Nanobody variants against a FeoA family protein

The target was the FeoA family protein of Methanococcus voltae: MIYFGSPYKSGESQKFERLADKNVGKYTILKVENNPETHTSCKKLNEMGLITGKMVKVVINDKKGPLTIVIGNTKVAISRKLANNIYVN

The starting nanobody, numbered sequentially along its chain, was: EVQLLESGGGLVQPGGSLRLSCAASGRTSDIVRMAWFRQAPGKERELVSEIFESGITNYADSVKGRFTISRDNSKNTLYLQMNSLKPEDTAVYYCNAIVFQNRRATNYWGQGTLVTVSS

Co-folded model of the target and the binder:
């Protein structure tokens, strides 16, 4: 059988939502952006497994205060500023 | 502006093995995730396996223990080693890459390579 190409279009861009905007649920981390304002917090969370490819569970997000998330077996509160640097899929 | 080219598909008997390759070219340094998807006739596309820039891998339950994804960064090539193949693995296999740049994700797809598992 001769195959003439993919039915799936390359180059389509999509906006992945920031963790700060996500409802309760499980999400896979696509990218963690590092910037000066959040560097120390990002480093600490990286050591806890907040890295690309890992799953994070949002347990509490009232869209106003800190998020409560689970990484592996560890429950942690993170600031909205930090959660805005985390892109999920 | 990433191009993906798959190879390695073919006809194989049940219980056999195949190794798929996907050569990536272009601006490959911003690839955050590569993956193999497959689509059988009449079925929806499904994720088979993925590998992230961190080295983290995931597999569909139907292929765990039989398939191994790997990436050779020096050659910008993604591999899928497929062992213990079953007729249910028959599908067109597609390479996929996600590039993350400027806070946006862009998907790139290869043209696919056909794998047929039949007696």
């Amino acid at each position: 059988m001769i195959y003439f190409g993919s039915p799936y279009k390359s180059g389509e861009s999509q906006k992945f939502e920031r963790l700060a905007d996500k409802n309760v649920g499980k999400y896979t981390i696509l990218k963690v952006e590092n910037n000066p304002e959040t560097h120390t917090s990002c480093k600490k969370l990286n050591e806890m497994g907040l890295i690309t490819g890992k799953m994070v569970k949002v347990v509490i997000n009232d869209k106003k205060g800190p998020l409560t998330i689970v990484i592996g077996n560890t429950k942690v509160a993170i600031s909205r500023k930090l959660a805005n640097n985390i892109y999920v899929n | 502006e990433v191009q993906l080219l798959e190879s390695g598909g073919g006809l194989v008997q049940p219980g056999g093995s195949l190794r798929l390759s996907c050569a990536a070219s272009g601006r490959t340094s911003d690839i955050v995730r590569m993956a193999w998807f497959r689509q059988a006739p009449g079925k929806e596309r499904e994720l088979v396996s993925e590998i992230f820039e961190s080295g983290i891998t995931n597999y569909a339950d139907s292929v765990k223990g039989r398939f191994t994804i790997s990436r050779d960064n020096s050659k910008n090539t993604l591999y899928l080693q497929m062992n213990s193949l079953k007729p249910e693995d028959t599908a067109v296999y597609y390479c996929n890459a996600i590039v993350f740049q400027n806070r946006r994700a862009t998907n790139y797809w290869g043209q696919g390579t056909l794998v047929t598992v039949s007696s």

All structures and effects on binding described here came from computation, and none was measured.

The first variant combined Ser54Gly and Asn58Gly in CDR2 with Ala105Val in CDR3. Ser54 had hydrogen-bonded to target Thr52, Asn58 had grazed target Gly53, and Ala105 had paired backbones with target Gln14 while touching Phe16. Predicted binding was reduced, so the starting design remained the reference. Val105 added contact with target Phe4, but Gly54 let go of Thr52, a loss that may have outweighed the gain.

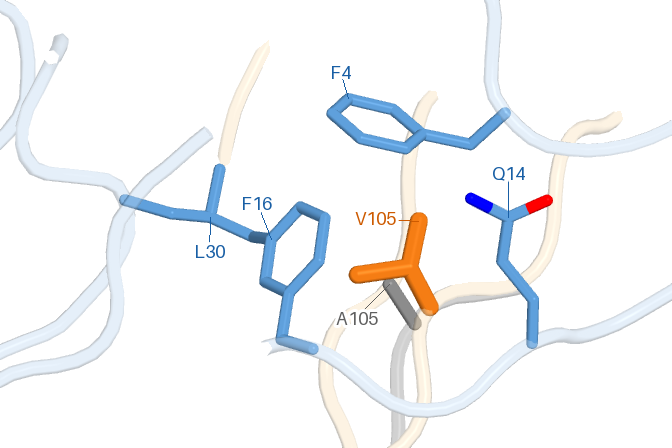
Ala105Val is shown with the old side chain gray, the new one orange, and target Phe4, Gln14, Phe16 and Leu30 blue. Dashes in these pictures mark polar contacts in a single prediction; the text follows the consensus of the predictions, so the two can differ.

Next came Val32Ile in CDR1 with Arg103Lys, Arg104Tyr and Ala105Arg in CDR3. On the target, Val32 had touched Leu30, Arg103 had formed a salt bridge with Glu33 near the like-charged Arg18, Arg104 had hydrogen-bonded to Ser13, and Ala105 had met Gln14 and Phe16. Predicted binding improved, and this became the reference. Ile32 additionally reached target Phe16 and Lys31, while Lys103 kept the salt bridge and paired backbones with Phe16. Tyr104 lay along target Ser13 to Lys15, and Arg105 hydrogen-bonded to target Asn89. Fuller packing and new hydrogen bonds probably shared the credit.

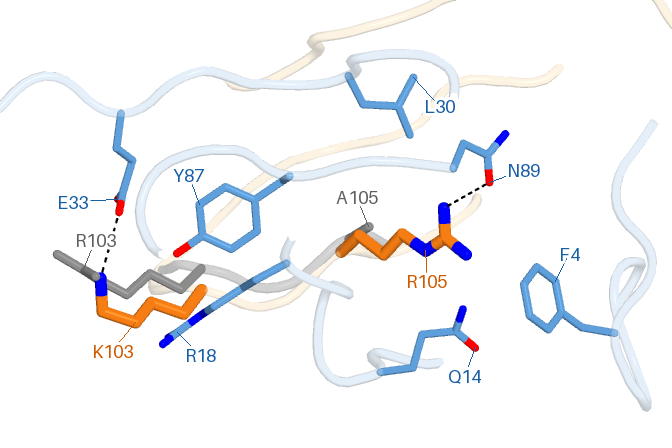
Ala105Arg and Arg103Lys are shown with target Gln14, Arg18, Glu33, Tyr87 and Asn89.

Phe52Leu, Ile56Leu, Phe100Asp and Tyr104Arg followed. Phe52 had covered target Thr28, Leu30, Thr52 and Gly53, and Ile56 the adjoining Ile51, Gly53 and Lys54. Phe100 had rested against target Phe16, Lys31, Glu33 and Tyr87, and Tyr104 against Ser13 to Lys15. This variant was predicted to bind far worse. It could not be placed reliably, though removing three aromatic rings plausibly cost much of the packing.

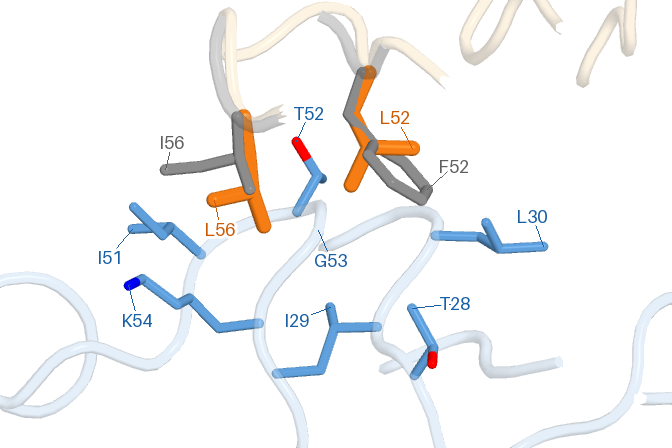
Phe52Leu and Ile56Leu are laid onto the earlier design's pose, beside target Thr28 to Leu30 and Ile51 to Lys54.

Another variant carried Ile32Gln, Glu53Lys, Ser54Tyr and Tyr108Asn. Among target residues, Ile32 had contacted Phe16, Leu30 and Lys31, Glu53 had paired with Lys31, Ser54 had bonded to Thr52, and Tyr108 had touched Gly11. The modelled interaction became much weaker. Gln32 retained only Leu30, the charge reversal at 53 removed the salt bridge, and Tyr54 touched Thr52 without hydrogen bonds. Any of these losses could have contributed.

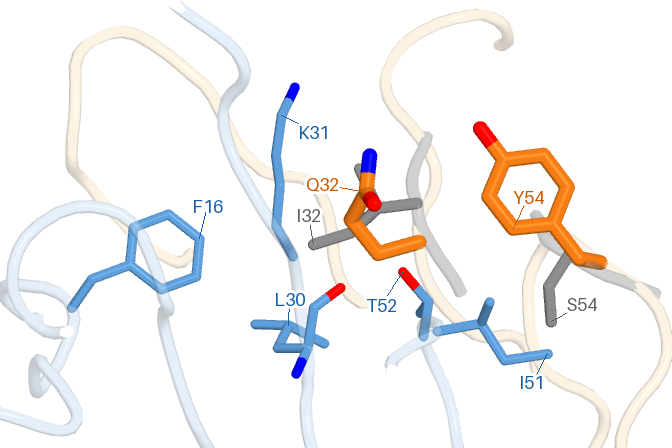
Ile32Gln and Ser54Tyr appear with target Phe16, Leu30, Lys31, Ile51 and Thr52.

Ile32Phe, Phe52Leu, Phe100Thr and Thr106Ile were then tried together. The first three positions had packed around target Leu30 and Lys31, while Thr106 had lain along target Gly11 to Ser13, hydrogen-bonding to the serine. Predicted binding fell sharply. No dependable pose emerged, so disrupted packing and the missing Thr106 hydroxyl were only possible causes.

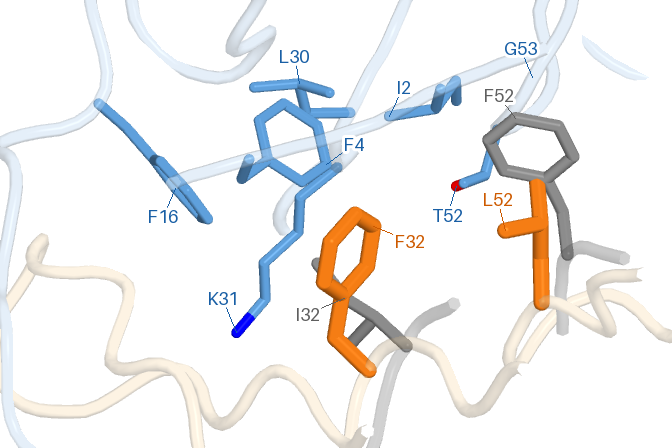
Phe52Leu and Ile32Phe appear with target Phe16, Leu30, Lys31, Thr52 and Gly53.

Ile32Leu and Phe100Ile altered two side chains that had shared target Phe16 and Lys31. The variant was predicted to bind worse. Leu32 touched target Leu30 and Thr52, Ile100 kept only Phe16, and binder Glu53 lost its salt bridge. Both replacements were hydrophobic, which suggested that shape also mattered around Lys31.

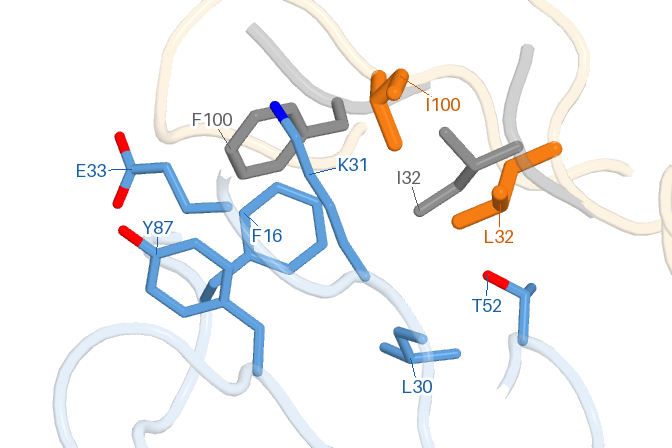
Phe100Ile and Ile32Leu are drawn with target Phe16, Leu30, Lys31, Glu33, Thr52 and Tyr87.

The next changes were Ile32Glu, Ile56Phe and Ile98Lys. Ile32 had sat on target Phe16, Leu30 and Lys31, Ile56 had met target Ile51, Gly53 and Lys54, and Ile98 had skimmed Leu30. Predicted binding was greatly reduced. Glu32 formed a salt bridge with Lys31, but binder Glu53 lost its own. Phe56 missed Ile51, and Lys98 found no lasting partner. Placing charges beside a nonpolar patch probably carried a desolvation cost.

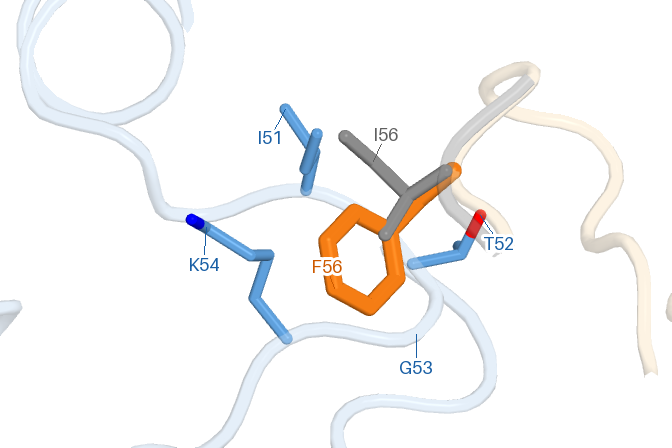
Ile56Phe is drawn with target Ile51 to Lys54.

Ile32Leu was also paired with Phe52Trp, at two positions that had both contacted target Leu30. The modelled interaction got far weaker. Trp52 touched the same residues as the phenylalanine, but Leu32 missed target Lys31. Binder Glu53 lost its salt bridge, and Ser54 lost hydrogen bonds to target Thr52. The larger ring may have displaced CDR2, although the earlier Leu32 variant had shown some of the same losses.

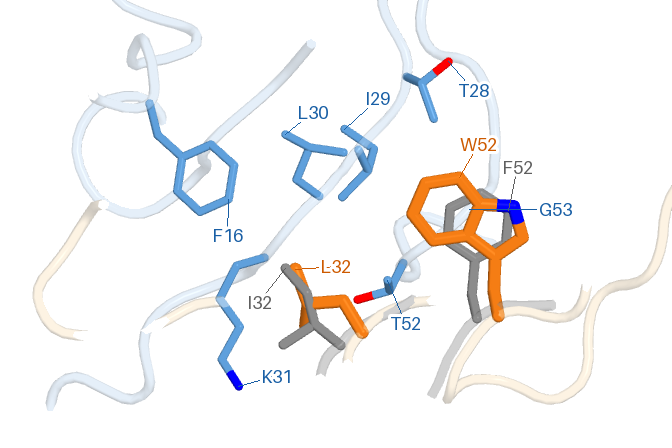
Phe52Trp and Ile32Leu are shown with target Phe16, Thr28 to Lys31, Thr52 and Gly53.

Arg33Tyr, Ser54Arg and Thr106Trp came next. Arg33 had lacked a stable partner, whereas Ser54 and Thr106 had hydrogen-bonded to target Thr52 and Ser13, respectively. Predicted binding dropped steeply. Tyr33 and Arg54 merely brushed the target, and Trp106 touched Gly11 and Ser13 without the hydrogen bond. Small hydroxyl side chains seemed to suit these target loops better than bulky ones.

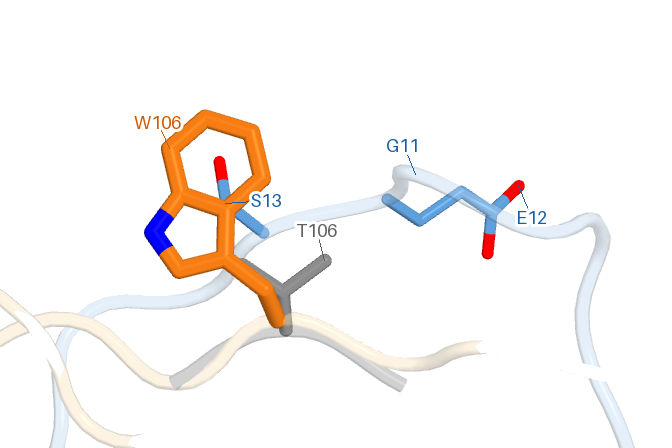
Thr106Trp is shown with target Gly11, Glu12 and Ser13.

A further variant contained Glu53Gln, Ser54Asp and Asn107Ala. The original residues had held, in order, target Lys31 by a salt bridge, Thr52 by hydrogen bonds and Gly11 through the backbone. It was predicted to bind much worse. Its placement was uncertain, but disturbed polar contacts in CDR2 were a plausible cause, since alanine can still make backbone bonds.

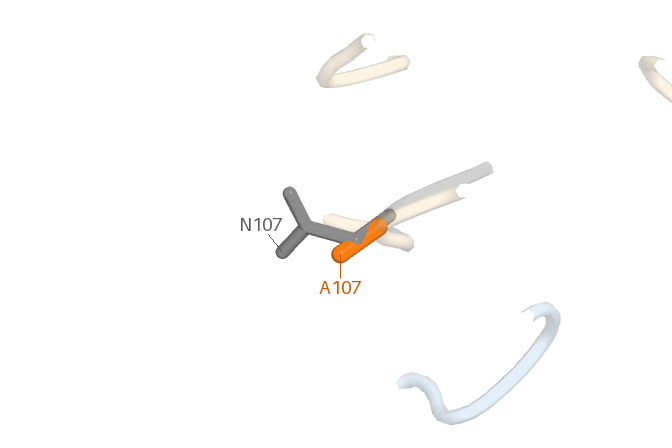
Asn107Ala is shown with no target residue near enough to draw.

Phe52Met, Phe100Ile and Thr106Gly replaced the rings on target Leu30 and Lys31 and the threonine bonded to target Ser13. The modelled interaction weakened greatly. Without a trustworthy pose the contacts could not be read, though lost aromatic surface and a more flexible CDR3 may both have mattered.

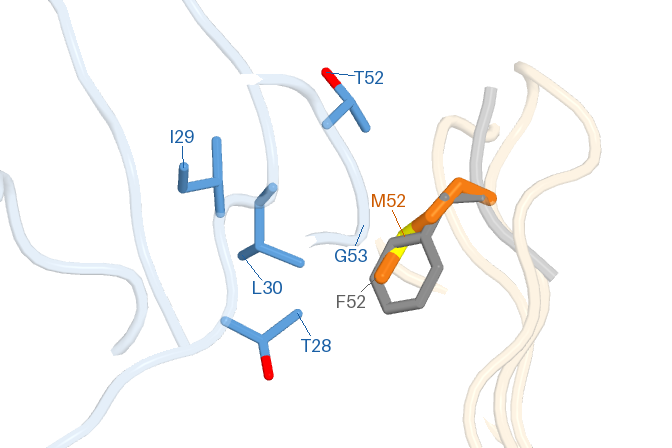
Phe52Met appears with target Thr28 to Leu30, Thr52 and Gly53.

Arg105Ser and Thr106Gly changed neighbours in CDR3. Arg105 had engaged target Gln14, Phe16 and Asn89, and Thr106 target Gly11 to Ser13. Predicted binding was reduced. Ser105 hydrogen-bonded to Ser13 and Gln14 but no longer reached Asn89, and Gly106 only grazed Glu12. The new local bonds apparently did not make up for the lost reach and packing.

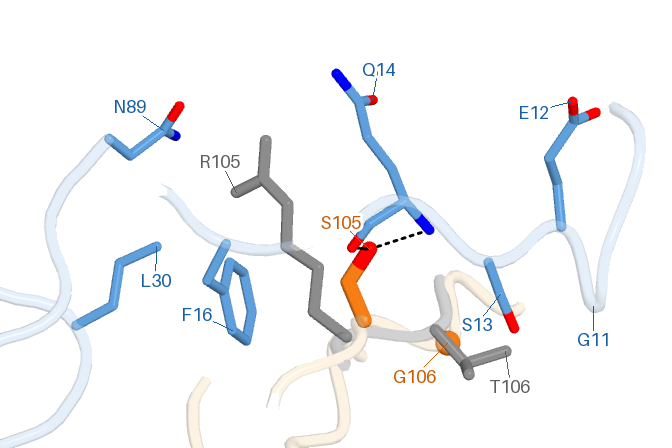
Arg105Ser and Thr106Gly appear with target Gly11 to Gln14, Phe16 and Asn89.

Ile56Val was then combined with Val99Leu. Ile56 had touched target Ile51, Gly53 and Lys54, while Val99 in CDR3 had made no persistent contact. The variant was predicted to bind better and became the reference. Val56 kept the same partners and Leu99 still had none, so the contacts did not explain the gain.

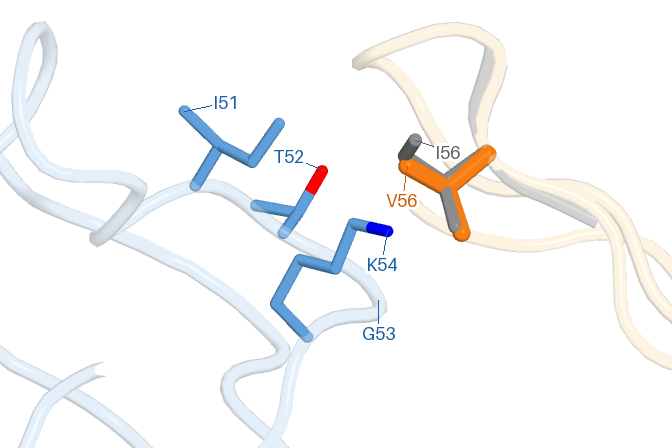
Ile56Val is drawn with target Ile51 to Lys54.

Onto this reference went Ile32Tyr, Phe100Asn, Tyr104Leu and Arg105Ile. Ile32, Phe100 and Arg105 had all contacted target Phe16, and Tyr104 the preceding Ser13 to Lys15. Predicted binding was far poorer. No reliable arrangement was found, perhaps because so much of the packing around Phe16 had changed at once.

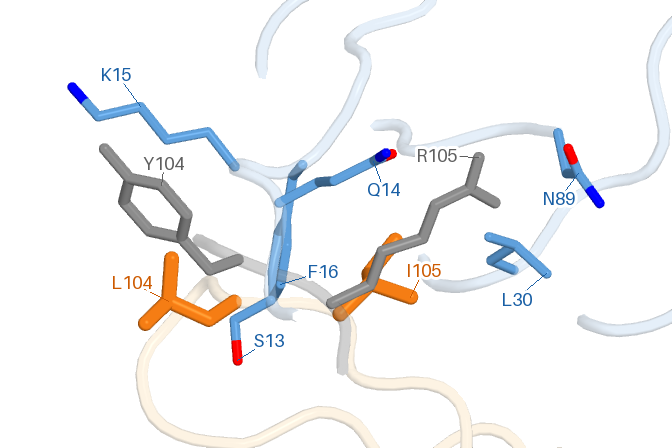
Arg105Ile and Tyr104Leu are drawn with target Ser13 to Phe16, Leu30 and Asn89.

Lys103Leu and Tyr104Val followed. In this reference Lys103 had engaged target Phe16, Glu33 and Tyr87 close to Arg18, and Tyr104 had covered target Ser13 to Lys15. The modelled interaction became much weaker. Leu103 kept the backbone bond and the Tyr87 contact but lost the Glu33 salt bridge, and Val104 touched only Ser13. Relief from repulsion by Arg18 seemingly could not offset these losses.

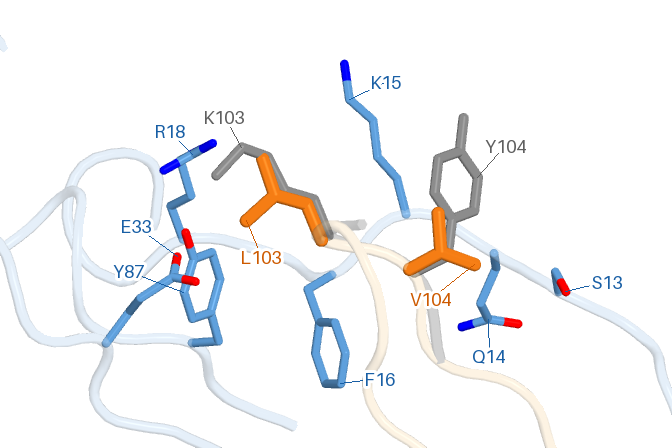
Lys103Leu and Tyr104Val are shown with target Ser13 to Phe16, Arg18, Glu33 and Tyr87.

Another pair was Ser54Gly and Phe100Val. Ser54 had met target Ile51 and Thr52, and Phe100 target Phe16, Lys31, Glu33 and Tyr87. Predicted binding was strongly reduced. Gly54 made no stable contact, Val100 retained only Phe16, and binder Ile32 and Phe52 also lost packing, suggesting that these contacts supported one another.

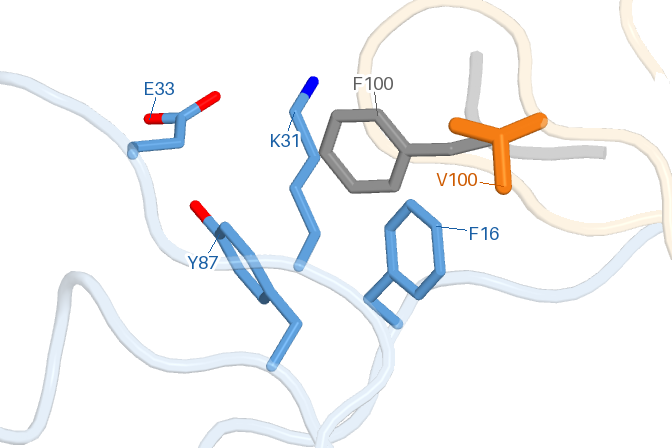
Phe100Val is shown with target Phe16, Lys31, Glu33 and Tyr87.

Arg33Val and Met34Val in CDR1 were tried with Ile98Leu in CDR3. Neither CDR1 residue had consistently touched the target, and Ile98 had only skimmed its Leu30. The modelled interaction got stronger, and all three changes were kept. Val33 grazed target Leu30, Leu98 grazed Phe4 and Leu30, and Val34 had no steady partner. Binder Arg105 gained packing on target Gln14, while its neighbours lost some. The contacts gave no clear explanation, though the loops may have settled more favourably.

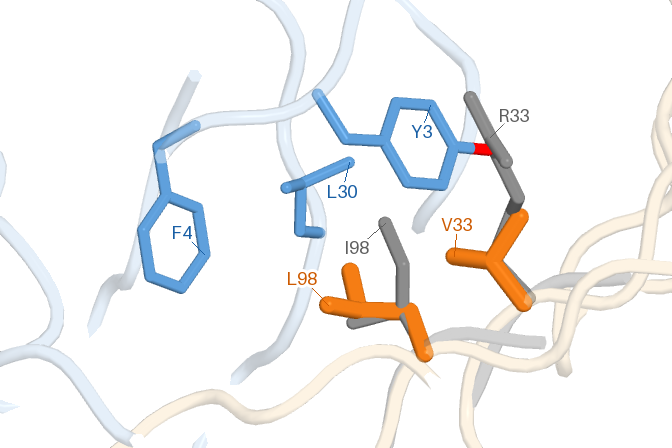
Ile98Leu and Arg33Val appear with target Tyr3, Phe4 and Leu30.

That variant was the best overall, with a confidently modelled interface and far better predicted binding than the start. It carried Val32Ile, Arg33Val, Met34Val, Ile56Val, Ile98Leu, Val99Leu, Arg103Lys, Arg104Tyr and Ala105Arg.

Its sequence was: EVQLLESGGGLVQPGGSLRLSCAASGRTSDIIVVAWFRQAPGKERELVSEIFESGVTNYADSVKGRFTISRDNSKNTLYLQMNSLKPEDTAVYYCNALLFQNKYRTNYWGQGTLVTVSS

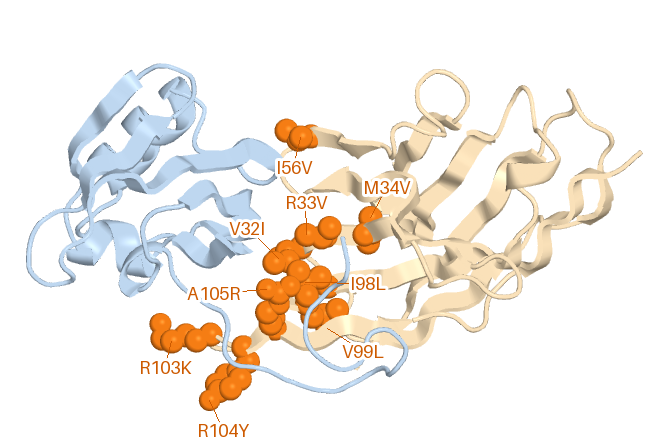
The whole final complex is shown with the target pale blue, the binder pale orange, and side chains differing from the start as orange spheres.

Because changes always came in groups, preferences at single positions remained inferences. The predictions favoured a closely fitted hydrophobic centre, with binder Ile32, Phe52 and Phe100 covering target Phe16, Leu30, Lys31 and Tyr87. In CDR2 they favoured an acidic Glu53 for target Lys31, a small hydroxyl-bearing Ser54 for target Thr52, and a compact aliphatic residue at 56. Aliphatic side chains also suited binder positions 33, 34, 98 and 99, despite little direct contact.

In CDR3 the predictions favoured a positive charge at 103 for target Glu33, an aromatic ring at 104 along target Gln14 and Lys15, a long Arg105 reaching target Asn89, and Thr106 bonding to target Ser13. Backbone bonds from binder positions 103, 105 and 107 held the same target loop, and framework Arg45 and Trp109 met its Tyr8. The changes to avoid, by these predictions, were replacing either central phenylalanine, putting leucine or a polar or aromatic residue at 32, removing the salt bridges from 53 and 103, and trading the small hydroxyl side chains at 54 and 106 for glycine or bulkier residues.